Minibinder design review: a sortase-like acyltransferase from Actinomycetes

The target is a sortase-like acyltransferase from Actinomycetes, possibly one domain of the full protein.

Target sequence: MPVRHIEPEDALALRAFFASIPEQDARFLKEDLANQDVVHTWLSAGRIVRLAYVGDDDRIDAVASIAPGIGRSDHVAELRILVGADRRRRGIGRELAQKALITAVRAGYSKVTVEVGAAQQGTIDLFRGLGFTPEALLRDQVRADDGKLFDIVVLAQLVDQSWGALTTIGEGELA

Starting binder sequence: MTAEEKKARFRAKMELELAILDSQIRQAREDGDTAKAEEVERRRARLAARLQSLYDNLDWDTFSF

Predicted starting complex, target first:
């Protein structure tokens, strides 16, 4: 199984992975990937679940985190996913996102959200295929290194009581 | 949920979907990418027409989100 929890022994692999991410992808994370402490943050224990997709050569190809919302929103899982720039492995993002969603549901969250750059249509489509739908457009939410501002789409899925009985990823719902 | 509440919710979802494409058009124009802007404008027009047709033809009494 290529998807597993991130462990302390992954520190070097995580550093190499984050170093390989181009700015145009990194800008949509809320973490500074150039910060020396980012790997330590990803290895920290606590309520945040962190997963990696590990390829055949033991390299990390993608990472995900599942964090509770703050305070009265802690029934909501905030999902973040970052896939390496290798275009030949496009299915990696879907597999990791699916495992992360299942993990969040099994952990008892009743809603799962993800933030995606508004121009990242392929990523938006990936999450729609997993049953997410847009809830909001956040104008000028992310600043790139050169100061340009970008919009974010918030996608969400409400988890109901029947989720565990079915692999229901609803593409048939129209809004 | 009443039919009127369903209609309002559907319209709000339509508006959000179109706003996402409007965001993409704005970014393409700011980047000087006229070809991309025109591509997304065509997608917007097709989506708007499709959602309006669906809205016009739904049986609101039986529809559920």
């Amino acid at each position: 199984m290529p998807v597993r929890h991130i462990e302390p022994e992954d520190a070097l692999a995580l550093r190499a992975f984050f170093a390989s991410i181009p700015e145009q992808d990194a800008r949509f994370l809320k973490e500074d990937l150039a910060n020396q402490d980012v790997v330590h943050t990803w290895l920290s224990a606590g309520r945040i679940v962190r997963l990696a997709y590990v390829g055949d050569d033991d390299r990390i190809d993608a990472v995900a985190s599942i964090a509770p919302g703050i305070g009265r929103s802690d029934h909501v899982a905030e999902l973040r996913i970052l896939v390496g720039a290798d275009r030949r492995r496009r299915g990696i993002g879907r597999e990791l996102a699916q495992k992360a969603l299942i993990t969040a549901v099994r952990a008892g969250y009743s809603k799962v959200t993800v933030e995606v750059g508004a121009a990242q249509q392929g990523t938006i489509d990936l999450f729609r295929g997993l049953g997410f739908t847009p809830e909001a457009l956040l104008r000028d939410q992310v600043r790139a290194d050169d100061g340009k501002l970008f919009d974010i789409v918030v996608l969400a899925q409400l988890v109901d009581q029947s989720w565990g009985a079915l692999t229901t990823i609803g593409e048939g719902e129209l809004a | 949920m009443t039919a009127e509440e369903k209609k309002a919710r559907f319209r709000a979802k339509m508006e959000l979907e179109l706003a996402i494409l409007d965001s993409q058009i704005r970014q393409a124009r700011e980047d000087g990418d006229t070809a991309k802007a025109e591509e997304v404008e065509r997608r917007r027009a097709r989506l708007a027409a499709r959602l309006q047709s669906l809205y016009d033809n739904l049986d609101w009494d039986t529809f559920s989100f």

Every structure and outcome here comes from computational prediction, not from laboratory measurement.

Candidate 1. With Q24L, the binder is predicted to hold the target less avidly than the starting design does. Gln24, on the binder's first helix, hydrogen bonds to the backbone of target Ala118 and to target Gln121, and rests against Ala119. Leucine lies against Ala118 and Gln121, but its side chain cannot hydrogen bond, and binder Arg43 also stops leaning on Gln121. The site appears to need polar partners more than hydrophobic bulk. The starting design remains the current lead.

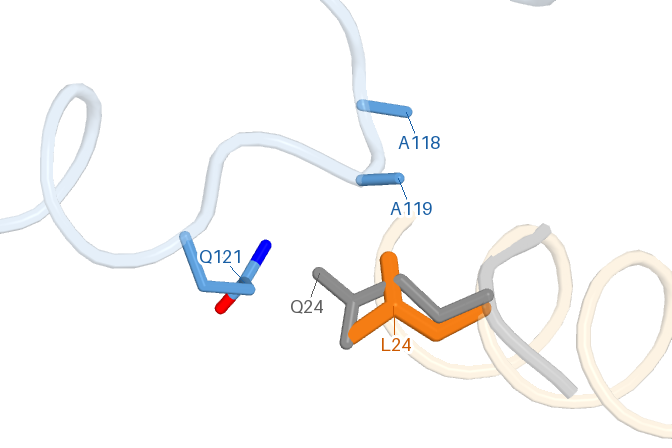
Q24L beside target Ala118, Ala119 and Gln121, with the old side chain in gray, the new one in orange and target residues in blue. Only one of the repeated predictions is pictured each time, with dashes for its possible hydrogen bonds; the description keeps to bonds found in a majority of the models.

Candidate 2. Once Q24T/R43T is introduced, the design becomes a weaker binder in the model. Thr24 keeps the hydrogen bond to the target's Ala118 backbone and the contact with Ala119, but no longer reaches Gln121. On the binder's second helix, Thr43 gives up the hydrogen bond and packing that arginine offered that same Gln121. Leaving this target amide without its partners is a plausible cost, though the pair cannot show which mutation matters more. Neither is kept.

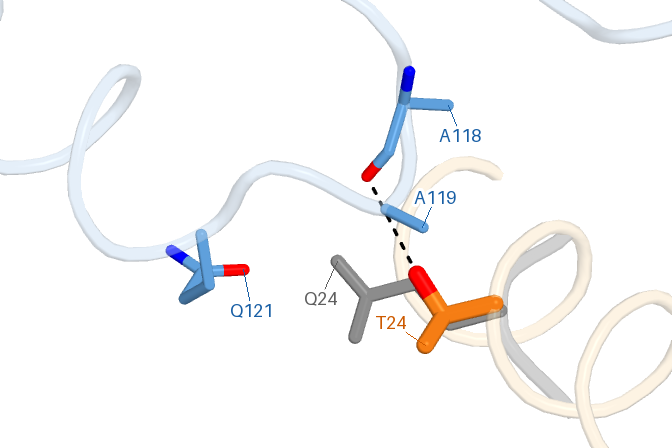
Q24T with target Ala118, Ala119 and Gln121.

Candidate 3. The I20V/Q24I variant shows far poorer predicted binding. Val20 meets target Pro134 and Val153 as isoleucine did, with a smaller side chain. Ile24 touches Gln121 but forms none of glutamine's hydrogen bonds. The binder also settles differently, bringing its Glu17 against target Pro134 and taking its Arg43 out of close packing with Gln121. Lost polar bonding fits the earlier results at position 24, and a looser fit at position 20 may add to it. Both mutations are dropped.

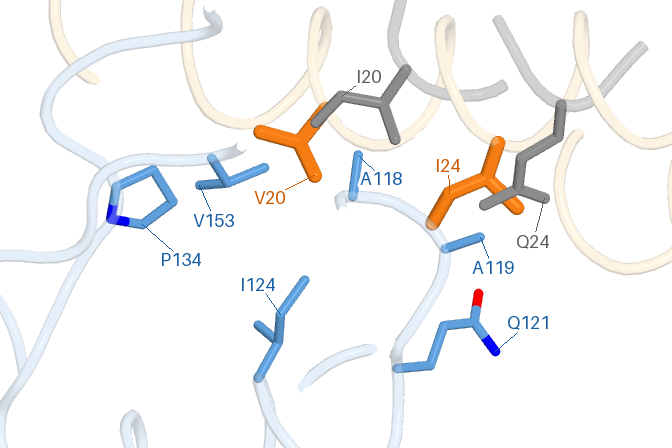
I20V/Q24I among target Ala118, Ala119, Gln121, Ile124, Pro134 and Val153.

Candidate 4. If Q27E is introduced, the computed verdict for binding is essentially no change. Binder Gln27, further along the first helix, lies against target Phe150, and glutamate does the same despite a shift in the binder's placement. The two side chains are nearly the same shape, which suggests that this contact depends more on their carbon stem than on the charge at the tip. The current lead stands.

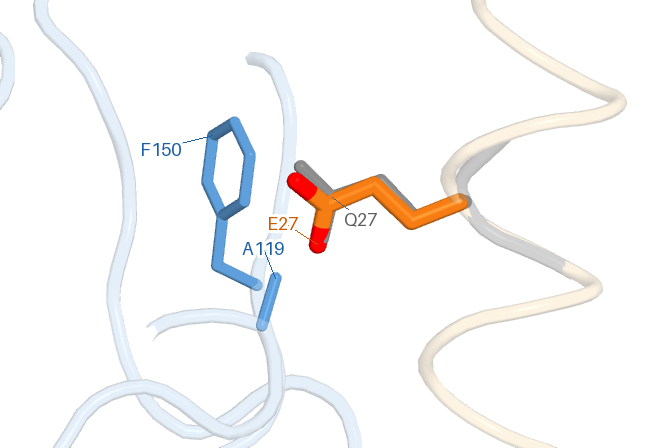
Q27E near target Ala119 and Phe150.

Candidate 5. R43H on the target is a probable wash, according to the prediction. Histidine loses the hydrogen bond and packing that binder Arg43 makes with target Gln121, and the binder repositions with no evident penalty. The arginine therefore looks dispensable, which points toward position 24 as the likelier source of the loss in candidate 2. The mutation is not adopted.

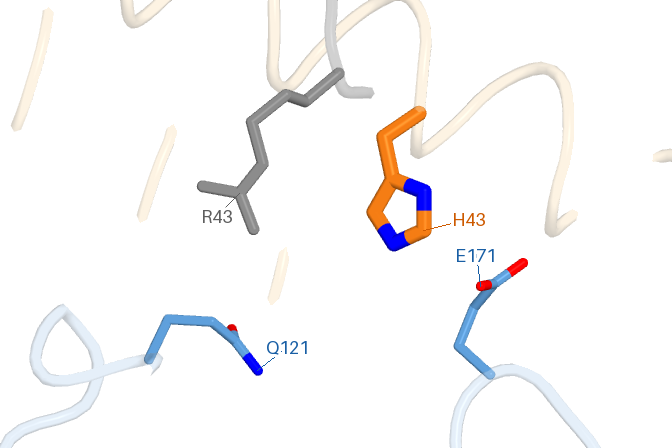
R43H with target Gln121 and Glu171.

Candidate 6. With K13N/Q27R, the binder is expected to bind about as before. Binder Lys13 only grazes target Thr133, so asparagine has little to lose by dropping that contact. Arg27 stays against target Phe150 and adds a hydrogen bond to the backbone of Leu149, but it also brings a positive charge near target Lys148. Bond and repulsion may offset each other. The current lead is unchanged.

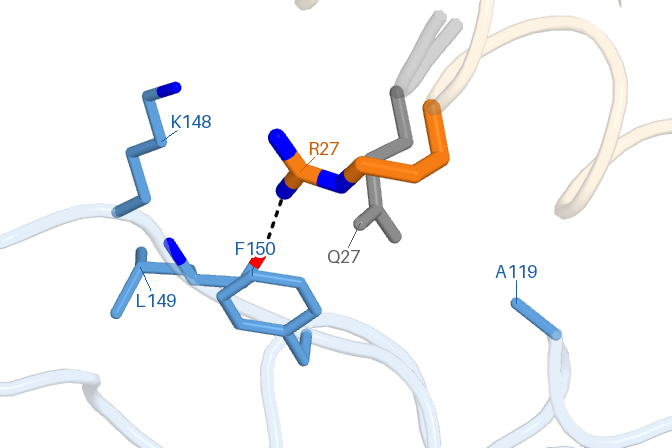
Q27R beside target Ala119, Lys148, Leu149 and Phe150.

Candidate 7. Once F10I/L21R is introduced, the modelled binder is neither tighter nor weaker to any clear degree. Binder position 10 makes no lasting contact with the target as either residue. Leu21 just brushes target Gln121, whereas Arg21 sits near the similarly charged target Arg128. The binder moves, its Gln24 leaves Ala119, and its Arg43 lets go of Gln121. These changes look unfavorable, so the contacts do not readily explain the even result. Neither mutation goes forward.

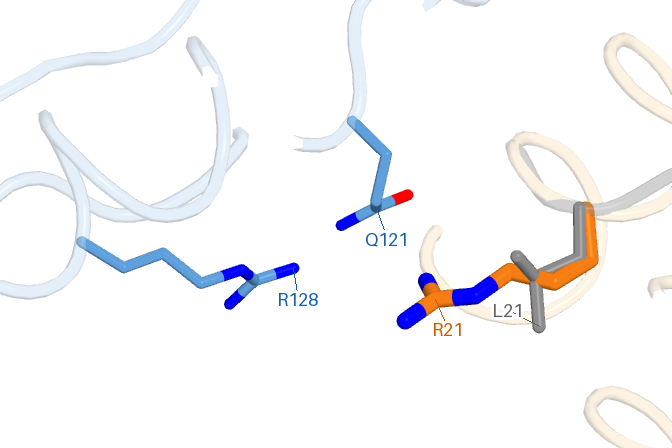
L21R with target Gln121 and Arg128.

Candidate 8. The S23P/R43Y variant shows poorer binding in the prediction. Binder Ser23 rests on target Leu137 and hydrogen bonds to Asp151. Proline touches Ala118 and Asp151 but cannot donate that bond, and it tends to distort a helix. Tyr43, for its part, does not hold on to the target. As the binder rearranges, its Gln24 loses the hydrogen bonds to Ala118 and Gln121, and its Gln27 moves from Phe150 to Ala119. Since histidine was tolerated at position 43, proline is the likelier cause, although it is not tested alone. The pair is discarded.

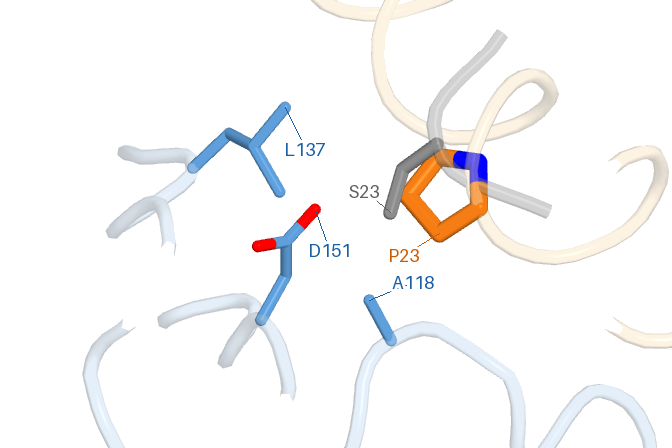
S23P with target Ala118, Leu137 and Asp151.

Candidate 9. If Q27E/E30R is introduced, the predicted verdict for binding is improvement. Glu27 preserves the contact with target Phe150. Binder Glu30, near the end of the first helix, had no stable partner on the target, but Arg30 lies along Lys148 and hydrogen bonds to the backbone of Leu149. Arginine's length and hydrogen bond donors suit an exposed strand backbone, even with a lysine nearby. Because Q27E alone made no difference, the gain probably comes from Arg30, perhaps helped by Glu27 balancing its charge. This design becomes the current lead, carrying both mutations.

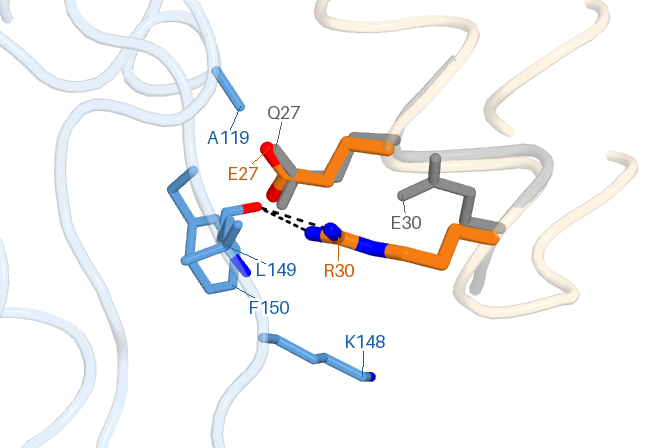
Q27E/E30R beside target Ala119, Lys148, Leu149 and Phe150.

Candidate 10. M1E on the target is probably a wash in modelled binding, compared with the new lead. The residue lies in the loop at the binder's N terminus, and neither methionine nor glutamate engages the target consistently. An added charge here seems to matter little, and Met1 stays.

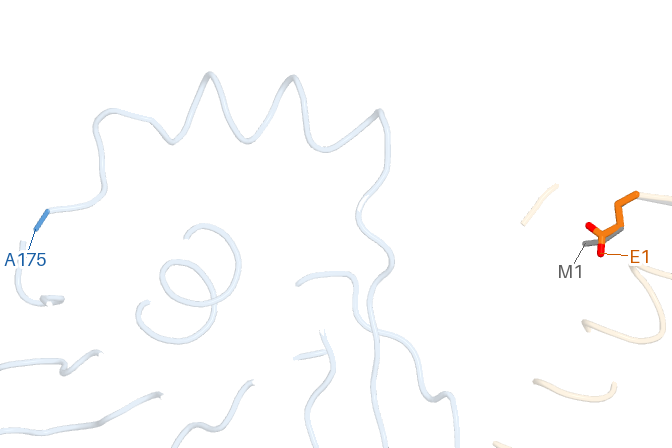
M1E with target Ala175.

Candidate 11. With R9L/A19F, the binder is predicted to bind far less avidly. Binder position 9 stays clear of the target before and after. Phe19, like the alanine it replaces, only skims target Leu137, while binder Leu16 loses the contact it makes with Leu137 in the current lead. The large ring may disturb the neighboring fit, or removing Arg9 may affect the binder's own structure. The contacts do not account well for so large a drop, and both mutations are set aside.

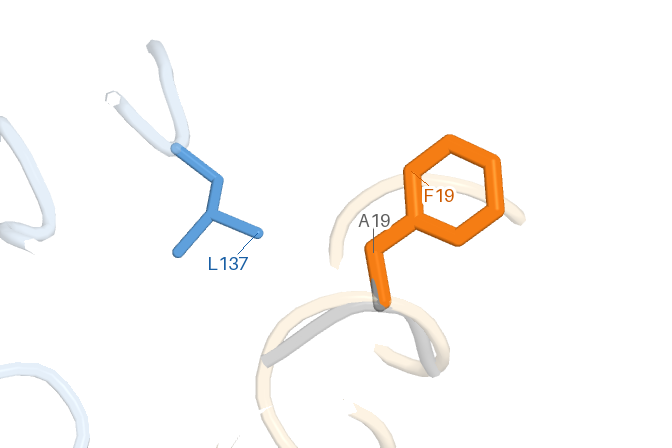
A19F next to target Leu137.

Candidate 12. Once A19P is introduced, the design becomes a weaker binder by the calculation. Pro19 keeps the same faint contact with target Leu137, and binder Glu17 gains one with Pro134, so no missing contact explains the result. More likely, proline strains the middle of the main binding helix by removing a backbone hydrogen bond. A small residue that favors helix seems to suit this position, and the current lead keeps its alanine.

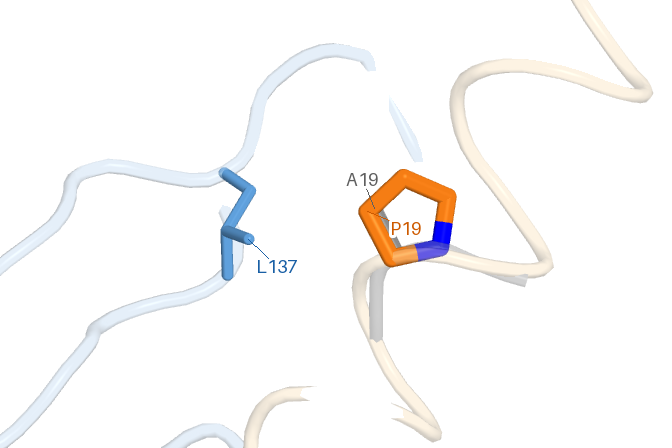
A19P next to target Leu137.

Candidate 13. The R30E/K36L variant shows poorer computed binding. Returning binder position 30 to glutamate removes the hydrogen bond to the target's Leu149 backbone and leaves only a glancing contact with Lys148, despite their opposite charges. Position 36, on the binder's second helix, is out of contact as either lysine or leucine. K36L could contribute, but the result agrees with candidate 9 in suggesting that reaching the backbone matters more here than matching charge. Arg30 and Lys36 are retained.

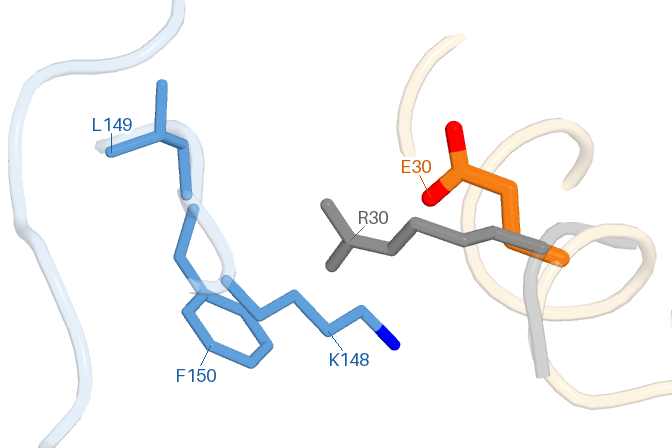
R30E beside target Lys148, Leu149 and Phe150.

Candidate 14. If L54K is introduced, the modelled verdict for binding is improvement. Position 54 lies on the binder's second helix, and neither leucine nor lysine makes a persistent contact with the target, so the interface contacts offer no explanation. Lysine might alter how the binder's helices sit together or change its overall electrostatics, but both ideas are conjecture. L54K joins Q27E/E30R in the current lead.

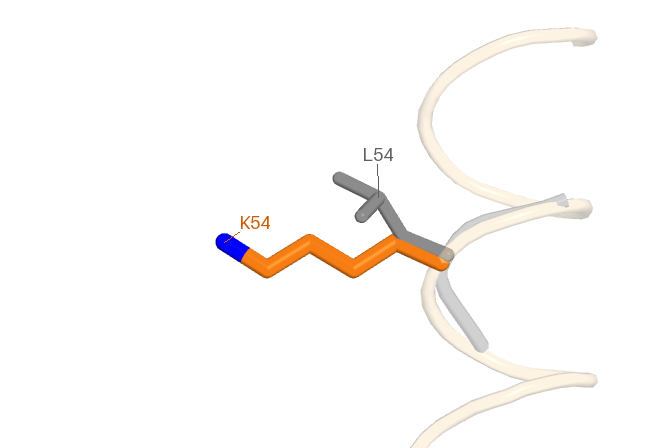
L54K, with no target residue close enough to be drawn.

Candidate 15. R43S on the target is predicted to be roughly a wash. The short serine gives up binder Arg43's hydrogen bond and packing with target Gln121 at no apparent cost. This repeats the histidine result on a different lead, and shows that a well-formed contact in a model need not contribute much. The current lead keeps Arg43.

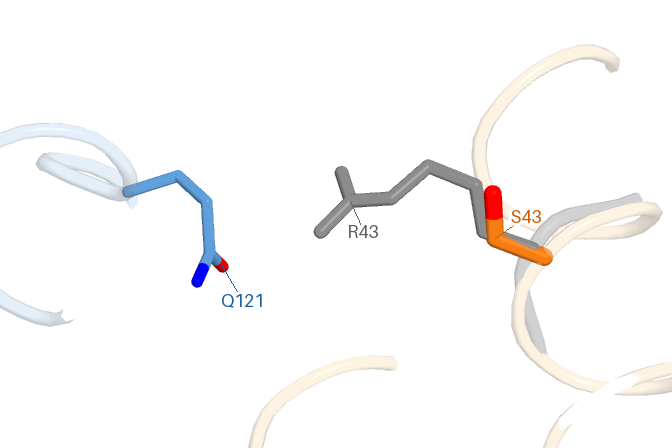
R43S with target Gln121.

Candidate 16. With E17L/L21H, the binder is expected to hold the target less avidly. Glu17, on the binder's first helix, forms a salt bridge with target Arg128. Leucine cannot pair with that charge and only grazes Arg128 and Pro134, while His21 loses leucine's light touch on target Gln121. Position 21 accepted arginine in candidate 7, so the broken salt bridge is the more plausible cause. Neither mutation is kept.

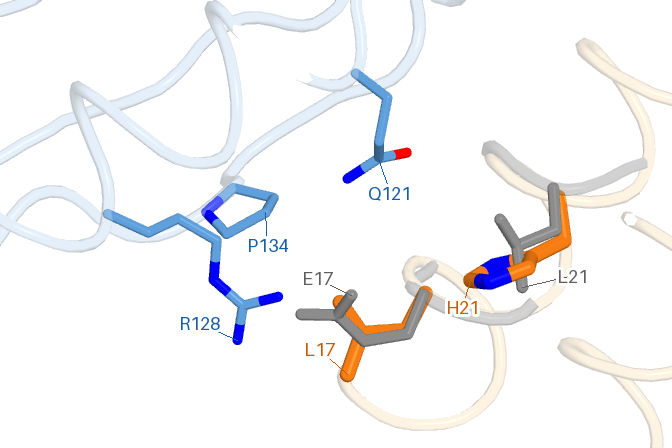
E17L/L21H with target Gln121, Arg128 and Pro134.

Candidate 17. Once E17F is introduced, the design becomes a weaker binder in the prediction. Phenylalanine sits against target Arg128 and Pro134 more fully than leucine did, but the salt bridge is again gone, and binder Ser23 loses its close packing with target Asp151. This single mutation supports the inference that added hydrophobic contact does not make up for the charge pair. Glu17 stays.

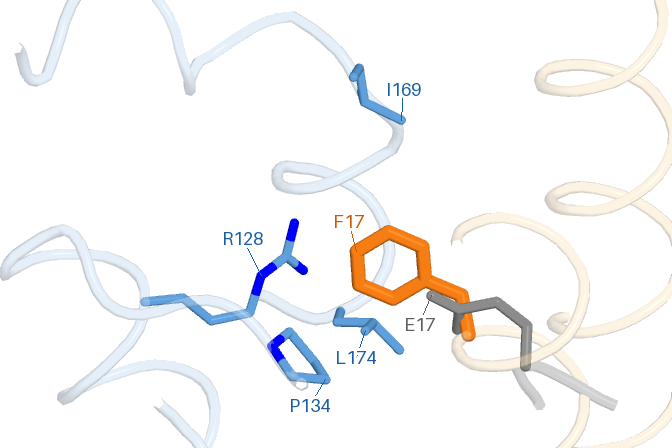
E17F with target Arg128, Pro134, Ile169 and Leu174.

The best design overall is candidate 14, which carries Q27E/E30R/L54K. Its predicted binding is far better than that of the starting design, and its interface is modelled with confidence.

Final binder sequence: MTAEEKKARFRAKMELELAILDSQIREARRDGDTAKAEEVERRRARLAARLQSKYDNLDWDTFSF

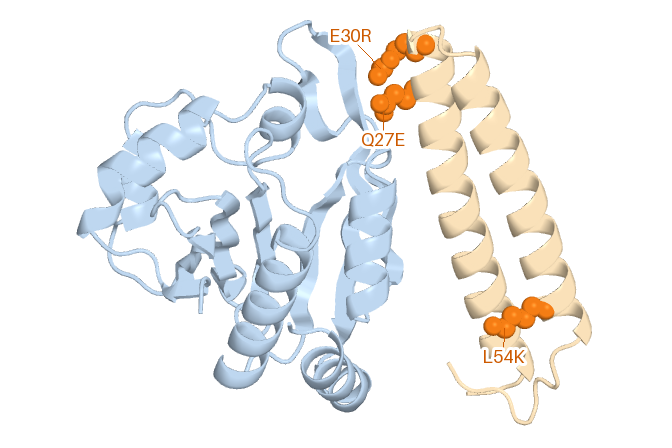
The final complex, with the target in pale blue, the binder in pale orange and the side chains that differ from the start as orange spheres.

The predictions favor a binder that lays one unbroken helix across the target's strands, with a hydrophobic patch flanked by polar anchors. Binder Leu16 covers target Pro134 through Leu137, and Ile20 meets Pro134 and Val153. Both are worth preserving, though Leu16 is never varied and Ile20 changes only alongside another mutation. The best-supported anchors are an acid at binder position 17 for target Arg128, glutamine at 24 for the Ala118 backbone and Gln121, and arginine at 30 for Lys148 and the Leu149 backbone. Binder Ser23 supplies a small hydrogen bond donor to target Asp151. The salt bridges from binder Arg26 to target Asp151 and from binder Asp31 to target Lys148 complete the interface, but are untested.

There appears to be freedom at binder position 27, where glutamine, glutamate and arginine all lie against target Phe150, and at positions 1 and 43. Lysine is favored over leucine at 54, for reasons the contacts leave open. The predictions argue against hydrophobic replacements at 17 or 24, proline within the binding helix, a return to glutamate at 30 and, less certainly, a bulky side chain at 19.